Target, a PAS domain-containing protein from Polyporales: MSIFDAIMFPADNRPPHVVSLVTSAALPFSASAEPYRCGRMPHPELFMDYIADQLGAQAWQFHLIEALDGMLQKLPKPYIIFYPVVSRDGMPFPVNKAVREIQGYNFAEAGAWKGDLVVAKYTDTEYSTMIDTSMADFPIIKNYLSTHQVFL

Starting design, a 78-residue minibinder: MLEEIIKELEEIIKLVEEGKLSEKEVKELYEKNKELIIEAFRSKEKDEEKMKEIRKLFFFAQIMLIPYAKDLRAKKSQ

The binder's second and third helices lie against a target strand that includes Trp60, Gln61, Phe62 and Leu64. All structures and binding effects here are computed, so however plausible, they remain unmeasured predictions. Each variant changes the template, the best binder so far, which is kept unless bettered.

Alanine goes in place of Lys34 (helix 2), which touches target Gln61 and Val85, and methionine in place of Phe58 (helix 3), which touches target Trp60 and Gln61. What is the predicted consequence for binding?

Result: Greatly reduced binding is predicted. No reliable pose emerges, and the blame cannot be divided between the substitutions.

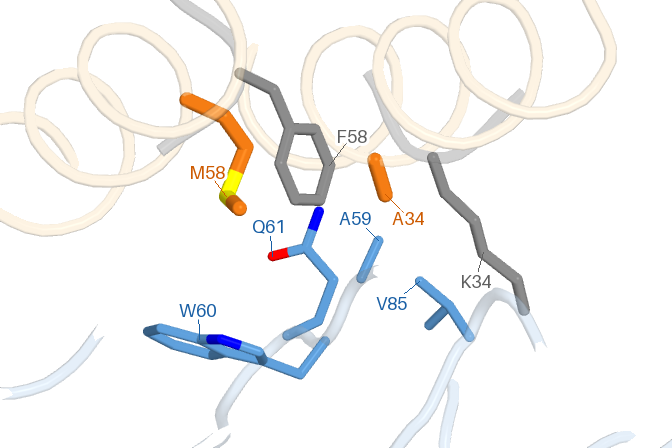
Methionine in place of Phe58 and alanine in place of Lys34, old side chains gray and new orange, with target Trp60, Gln61 and Val85 blue. In every panel, a dashed line is a polar contact in that particular model; only those that persist from model to model count as bonds in the text.

Does histidine in place of Lys34, with tyrosine in place of Arg55 (helix 3), which grazes target Met48 and Gln58, outperform the template?

Result: No, it is predicted to underperform badly. Its placement is uncertain, and either substitution could be responsible.

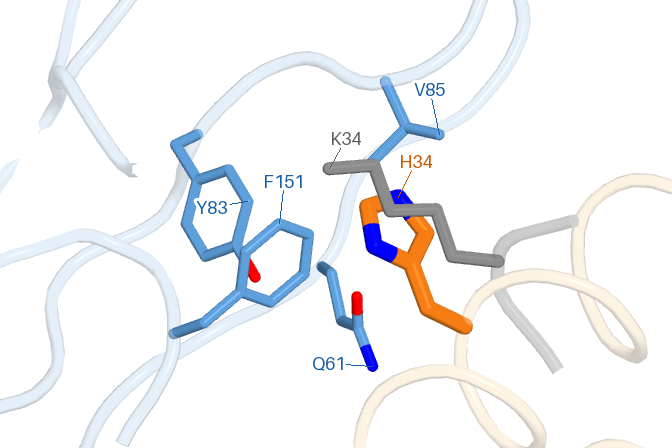
Histidine in place of Lys34, with target Gln61, Tyr83 and Val85.

Would glutamate in place of Asp71, the helix 3 salt-bridge partner of target Arg40, improve the design?

Result: Yes, a predicted improvement, and this becomes the template. Glu71 has no steady partner, while binder Glu31 gains contact with target Phe151. The contacts do not clearly explain the gain.

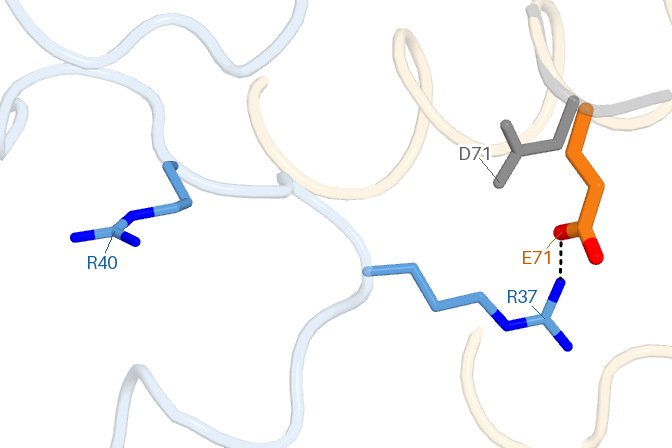
Glutamate in place of Asp71, with target Arg37 and Arg40.

In helix 3, methionine goes in place of Phe59, which touches target Met48 and Trp60, and valine in place of Ile66, which touches target Phe62, Leu64 and Leu152. How does binding respond?

Result: Predicted binding is greatly enhanced, and both substitutions join the template. Each keeps the same partners. Flexible methionine or smaller valine may fit this hydrophobic surface more comfortably, but neither can be credited alone.

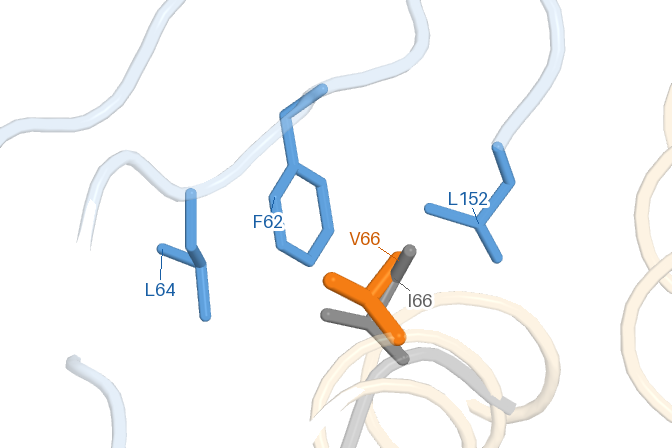
Valine in place of Ile66, with target Phe62, Leu64 and Leu152.

Does leucine in place of Lys34, against target Gln61 and Val85, beat the template?

Result: No, it underperforms in the prediction. Leucine keeps both partners, but binder Tyr30 loses its backbone hydrogen bond to target Gln61. Lysine's long chain and polar tip may suit this partly polar spot better.

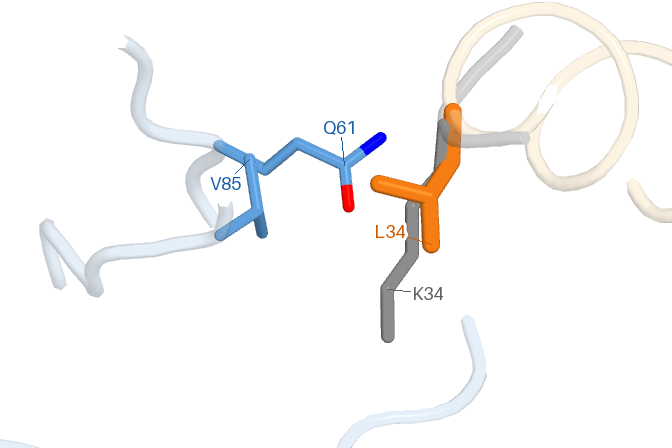
Leucine in place of Lys34, with target Gln61 and Val85.

Would tryptophan in place of Met59, which rests on target Met48 and Trp60, be an improvement?

Result: No, a large predicted setback. The ring meets target Pro44, Trp60 and Phe62, and binder Ile63 trades target Met41 for Phe62. The added bulk probably disturbs neighbouring packing.

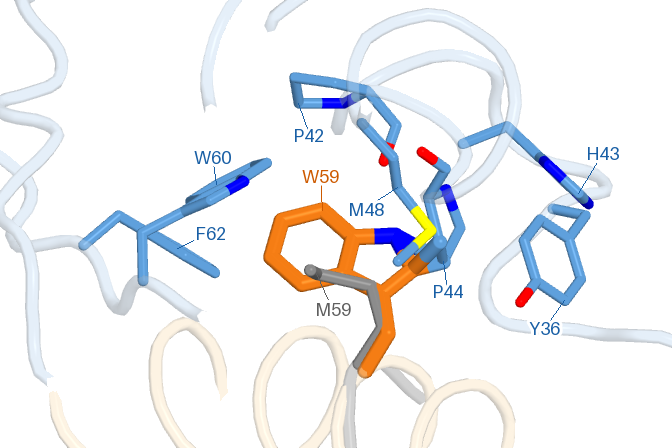
Tryptophan in place of Met59, with target Pro44, Met48, Trp60 and Phe62.

What happens to binding with aspartate in place of Val66, which sits against target Phe62, Leu64 and Leu152?

Result: Computed binding falls sharply. The pose shifts, Asp66 loses target Leu152, and binder Tyr30 and Lys34 lose target Gln61. Burying a charge among hydrophobic side chains is the likely cost.

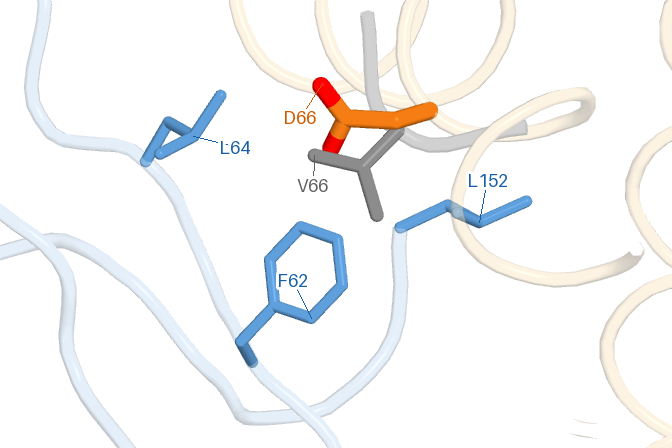
Aspartate in place of Val66, with target Phe62, Leu64 and Leu152.

Does valine in place of Arg73, a helix 3 residue without a lasting target contact, outperform the template?

Result: No, it is predicted to do far worse, with no dependable pose. Contacts do not explain this; the lost charge or valine's weak helix preference may matter.

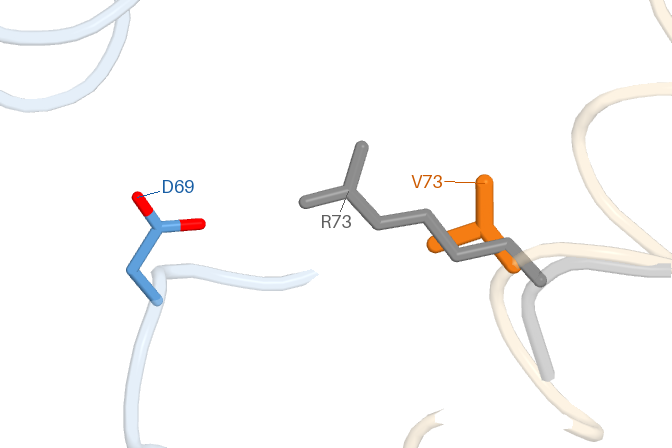
Valine in place of Arg73, overlaid on the template's pose, with target Asp69.

Arg55 now rests on target Met48. Would glutamine in its place improve the design?

Result: No, a major predicted setback. Glutamine still touches Met48, suggesting that arginine's charge or reach matters beyond that contact.

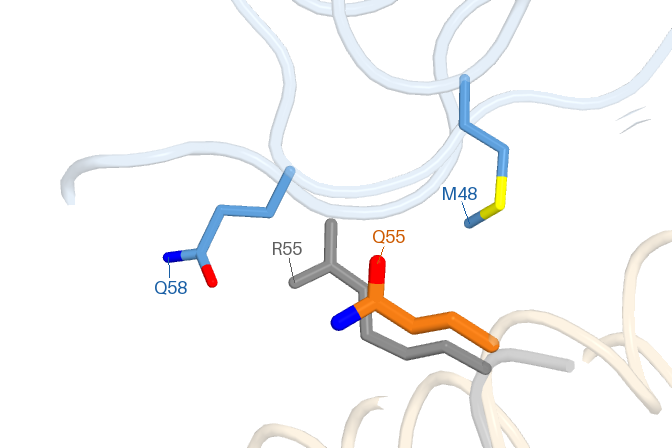
Glutamine in place of Arg55, with target Met48 and Gln58.

How is binding affected by tyrosine in place of Phe58, whose ring lies on target Trp60 and Gln61?

Result: Predicted binding is reduced. Tyrosine keeps target Trp60 and hydrogen-bonds to its backbone, but loses Gln61. The new bond apparently fails to repay the lost packing.

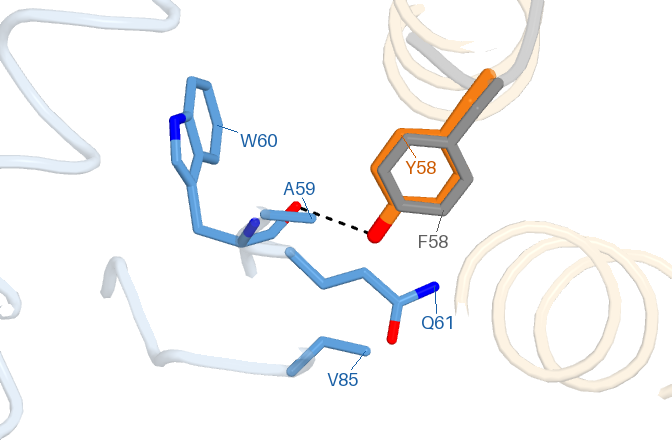
Tyrosine in place of Phe58, with target Trp60 and Gln61.

In helix 3, phenylalanine goes in place of Met64, which touches target Pro35, and glutamate in place of Lys76, which has no regular target partner. Does this variant surpass the template?

Result: No, its predicted binding is far poorer. It cannot be placed reliably, so added bulk and reversed charge both remain suspects.

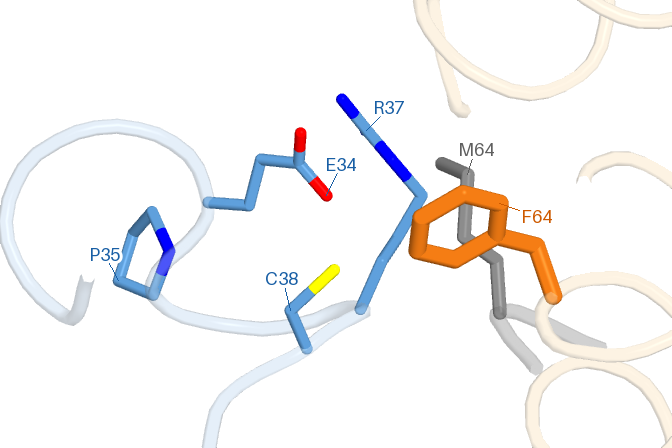
Phenylalanine in place of Met64, with target Glu34, Pro35 and Arg37.

Would the design benefit from aspartate in place of Lys34, beside target Gln61 and Val85, plus phenylalanine in place of Met59, beside target Met48 and Trp60?

Result: No, a severe predicted setback, without a credible pose. This fits the earlier results at both positions but isolates neither.

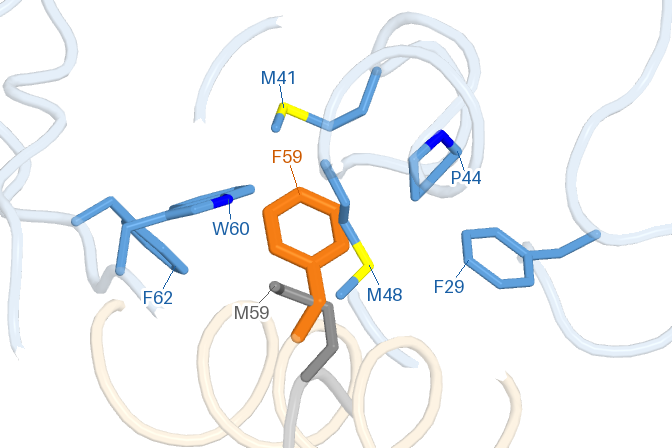
Phenylalanine in place of Met59, with target Met48, Trp60 and Phe62.

What is the binding consequence of leucine in place of Arg55, next to target Met48?

Result: Much weaker predicted binding, and no settled pose. Hydrophobicity alone seems a poor replacement for arginine, even beside methionine.

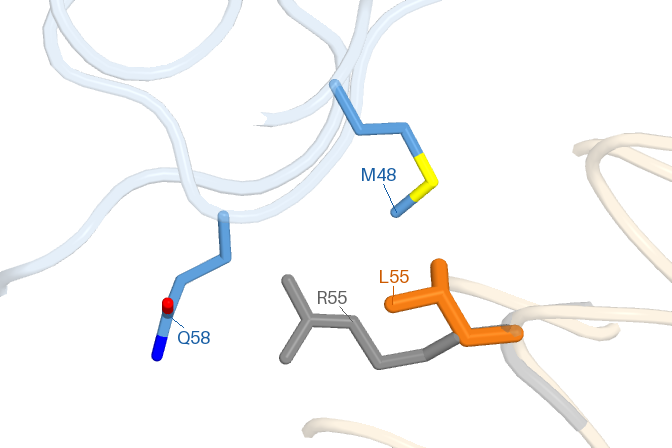
Leucine in place of Arg55, overlaid on the template's pose, with target Met48 and Gln58.

Does histidine in place of Arg55, at that same Met48 contact, outperform the template?

Result: No, it is predicted to fall far short. Histidine keeps target Met48, touches Trp60 and hydrogen-bonds to its backbone, so the contacts do not explain the loss. Like the other replacements here, it lacks arginine's dependable positive charge, a possible common cause.

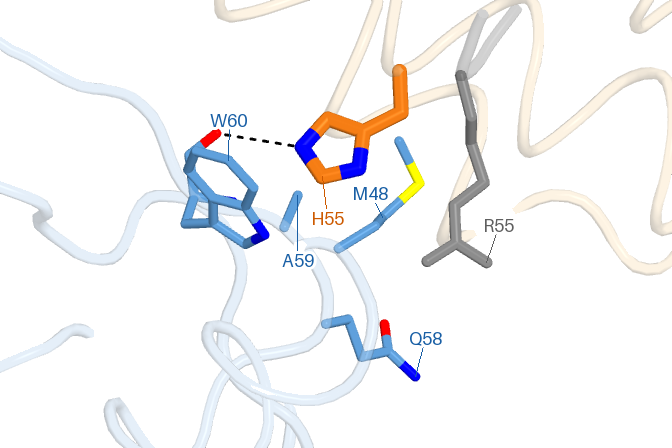
Histidine in place of Arg55, with target Met48 and Trp60.

Would phenylalanine in place of Pro67, which lies in helix 3 without consistently touching the target, improve the design?

Result: Yes, a predicted improvement, carried forward as the template. The ring meets target Pro42, Phe62, Leu64 and Tyr127, while binder Phe60 and Ile63 gain target Phe47 and Phe62, respectively. Filling this hydrophobic patch, and perhaps relieving a proline kink, seems to outweigh the costs: binder Val66 and Ala69 leave target Leu152, and binder Lys70 nears the like-charged target Lys74.

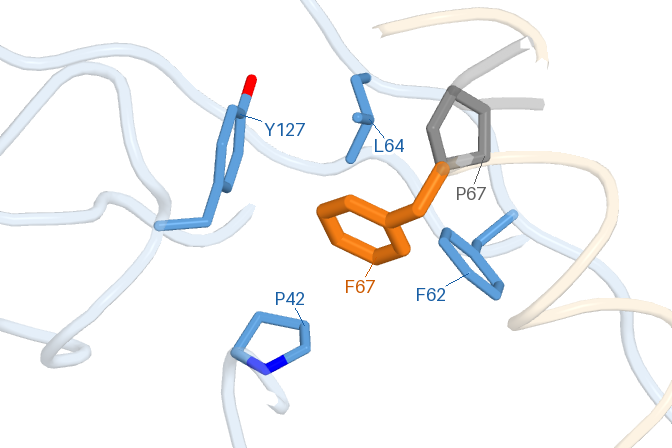
Phenylalanine in place of Pro67, with target Pro42, Phe62, Leu64 and Tyr127.

In helix 2, Tyr30 hydrogen-bonds to target Gln61, Tyr83 and the Phe62 backbone and touches His63 and Leu152, while binder Phe41 lies on target Gln58 and Val86. How does binding change with glutamine in place of Tyr30 and tyrosine in place of Phe41?

Result: Modelled binding is reduced. Gln30 only brushes target Gln61, whereas Tyr41 keeps its partners. Binder Gln62 trades its hydrogen bond to the target Trp60 backbone for one to Gln61. Losing Tyr30's network is a plausible cause, though not isolated.

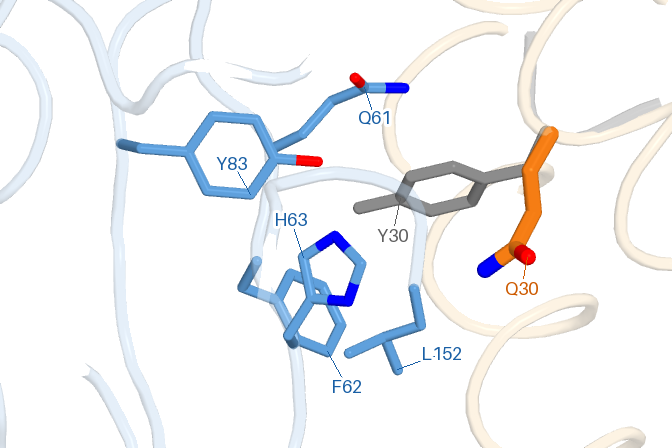
Glutamine in place of Tyr30, with target Gln61, Phe62, His63 and Tyr83.

Gln62 in helix 3 hydrogen-bonds to the backbone of target Trp60 and Phe62 and lies against Gln61 and Phe62. Does isoleucine in its place outdo the template?

Result: No, it is predicted to underperform greatly. Its packing survives, but those hydrogen bonds vanish, and binder Phe67 and Lys70 lose some contacts. A nonpolar side chain probably leaves the strand's backbone groups unsatisfied.

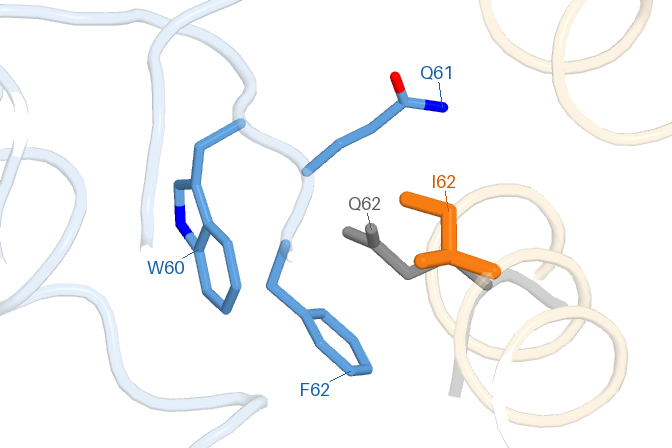
Isoleucine in place of Gln62, with target Trp60, Gln61 and Phe62.

The best design, predicted to bind far better than the start, carries Met59, Val66, Phe67 and Glu71: MLEEIIKELEEIIKLVEEGKLSEKEVKELYEKNKELIIEAFRSKEKDEEKMKEIRKLFMFAQIMLVFYAKELRAKKSQ

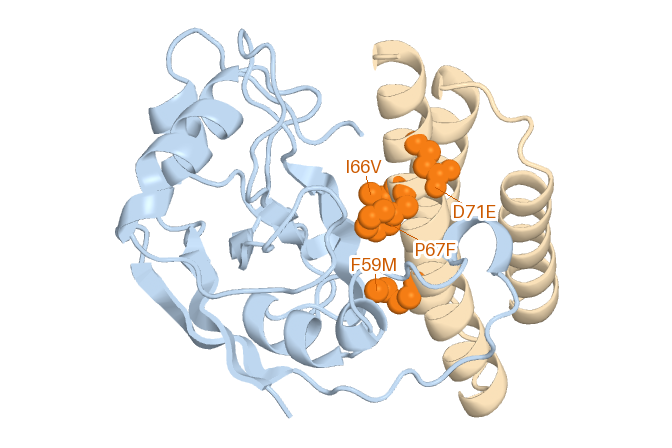
The final complex, target pale blue and binder pale orange, with side chains that differ from the start as orange spheres.

The predictions favor a binder that hydrogen-bonds to the target's Trp60 to Phe62 stretch through Gln62, and probably Tyr30, and surrounds it with fitted hydrophobic side chains. That means phenylalanine at binder positions 58 and 67, and the pairing of Met59 with Val66. They also favor glutamate at 71 and long, positive side chains at 34, 55 and 73; in the final model, binder Lys70 and Arg73 both form salt bridges with target Glu66. They disfavor tryptophan's bulk at 59, a negative charge at 66, a hydroxyl on the ring at 58, and a nonpolar residue at 62.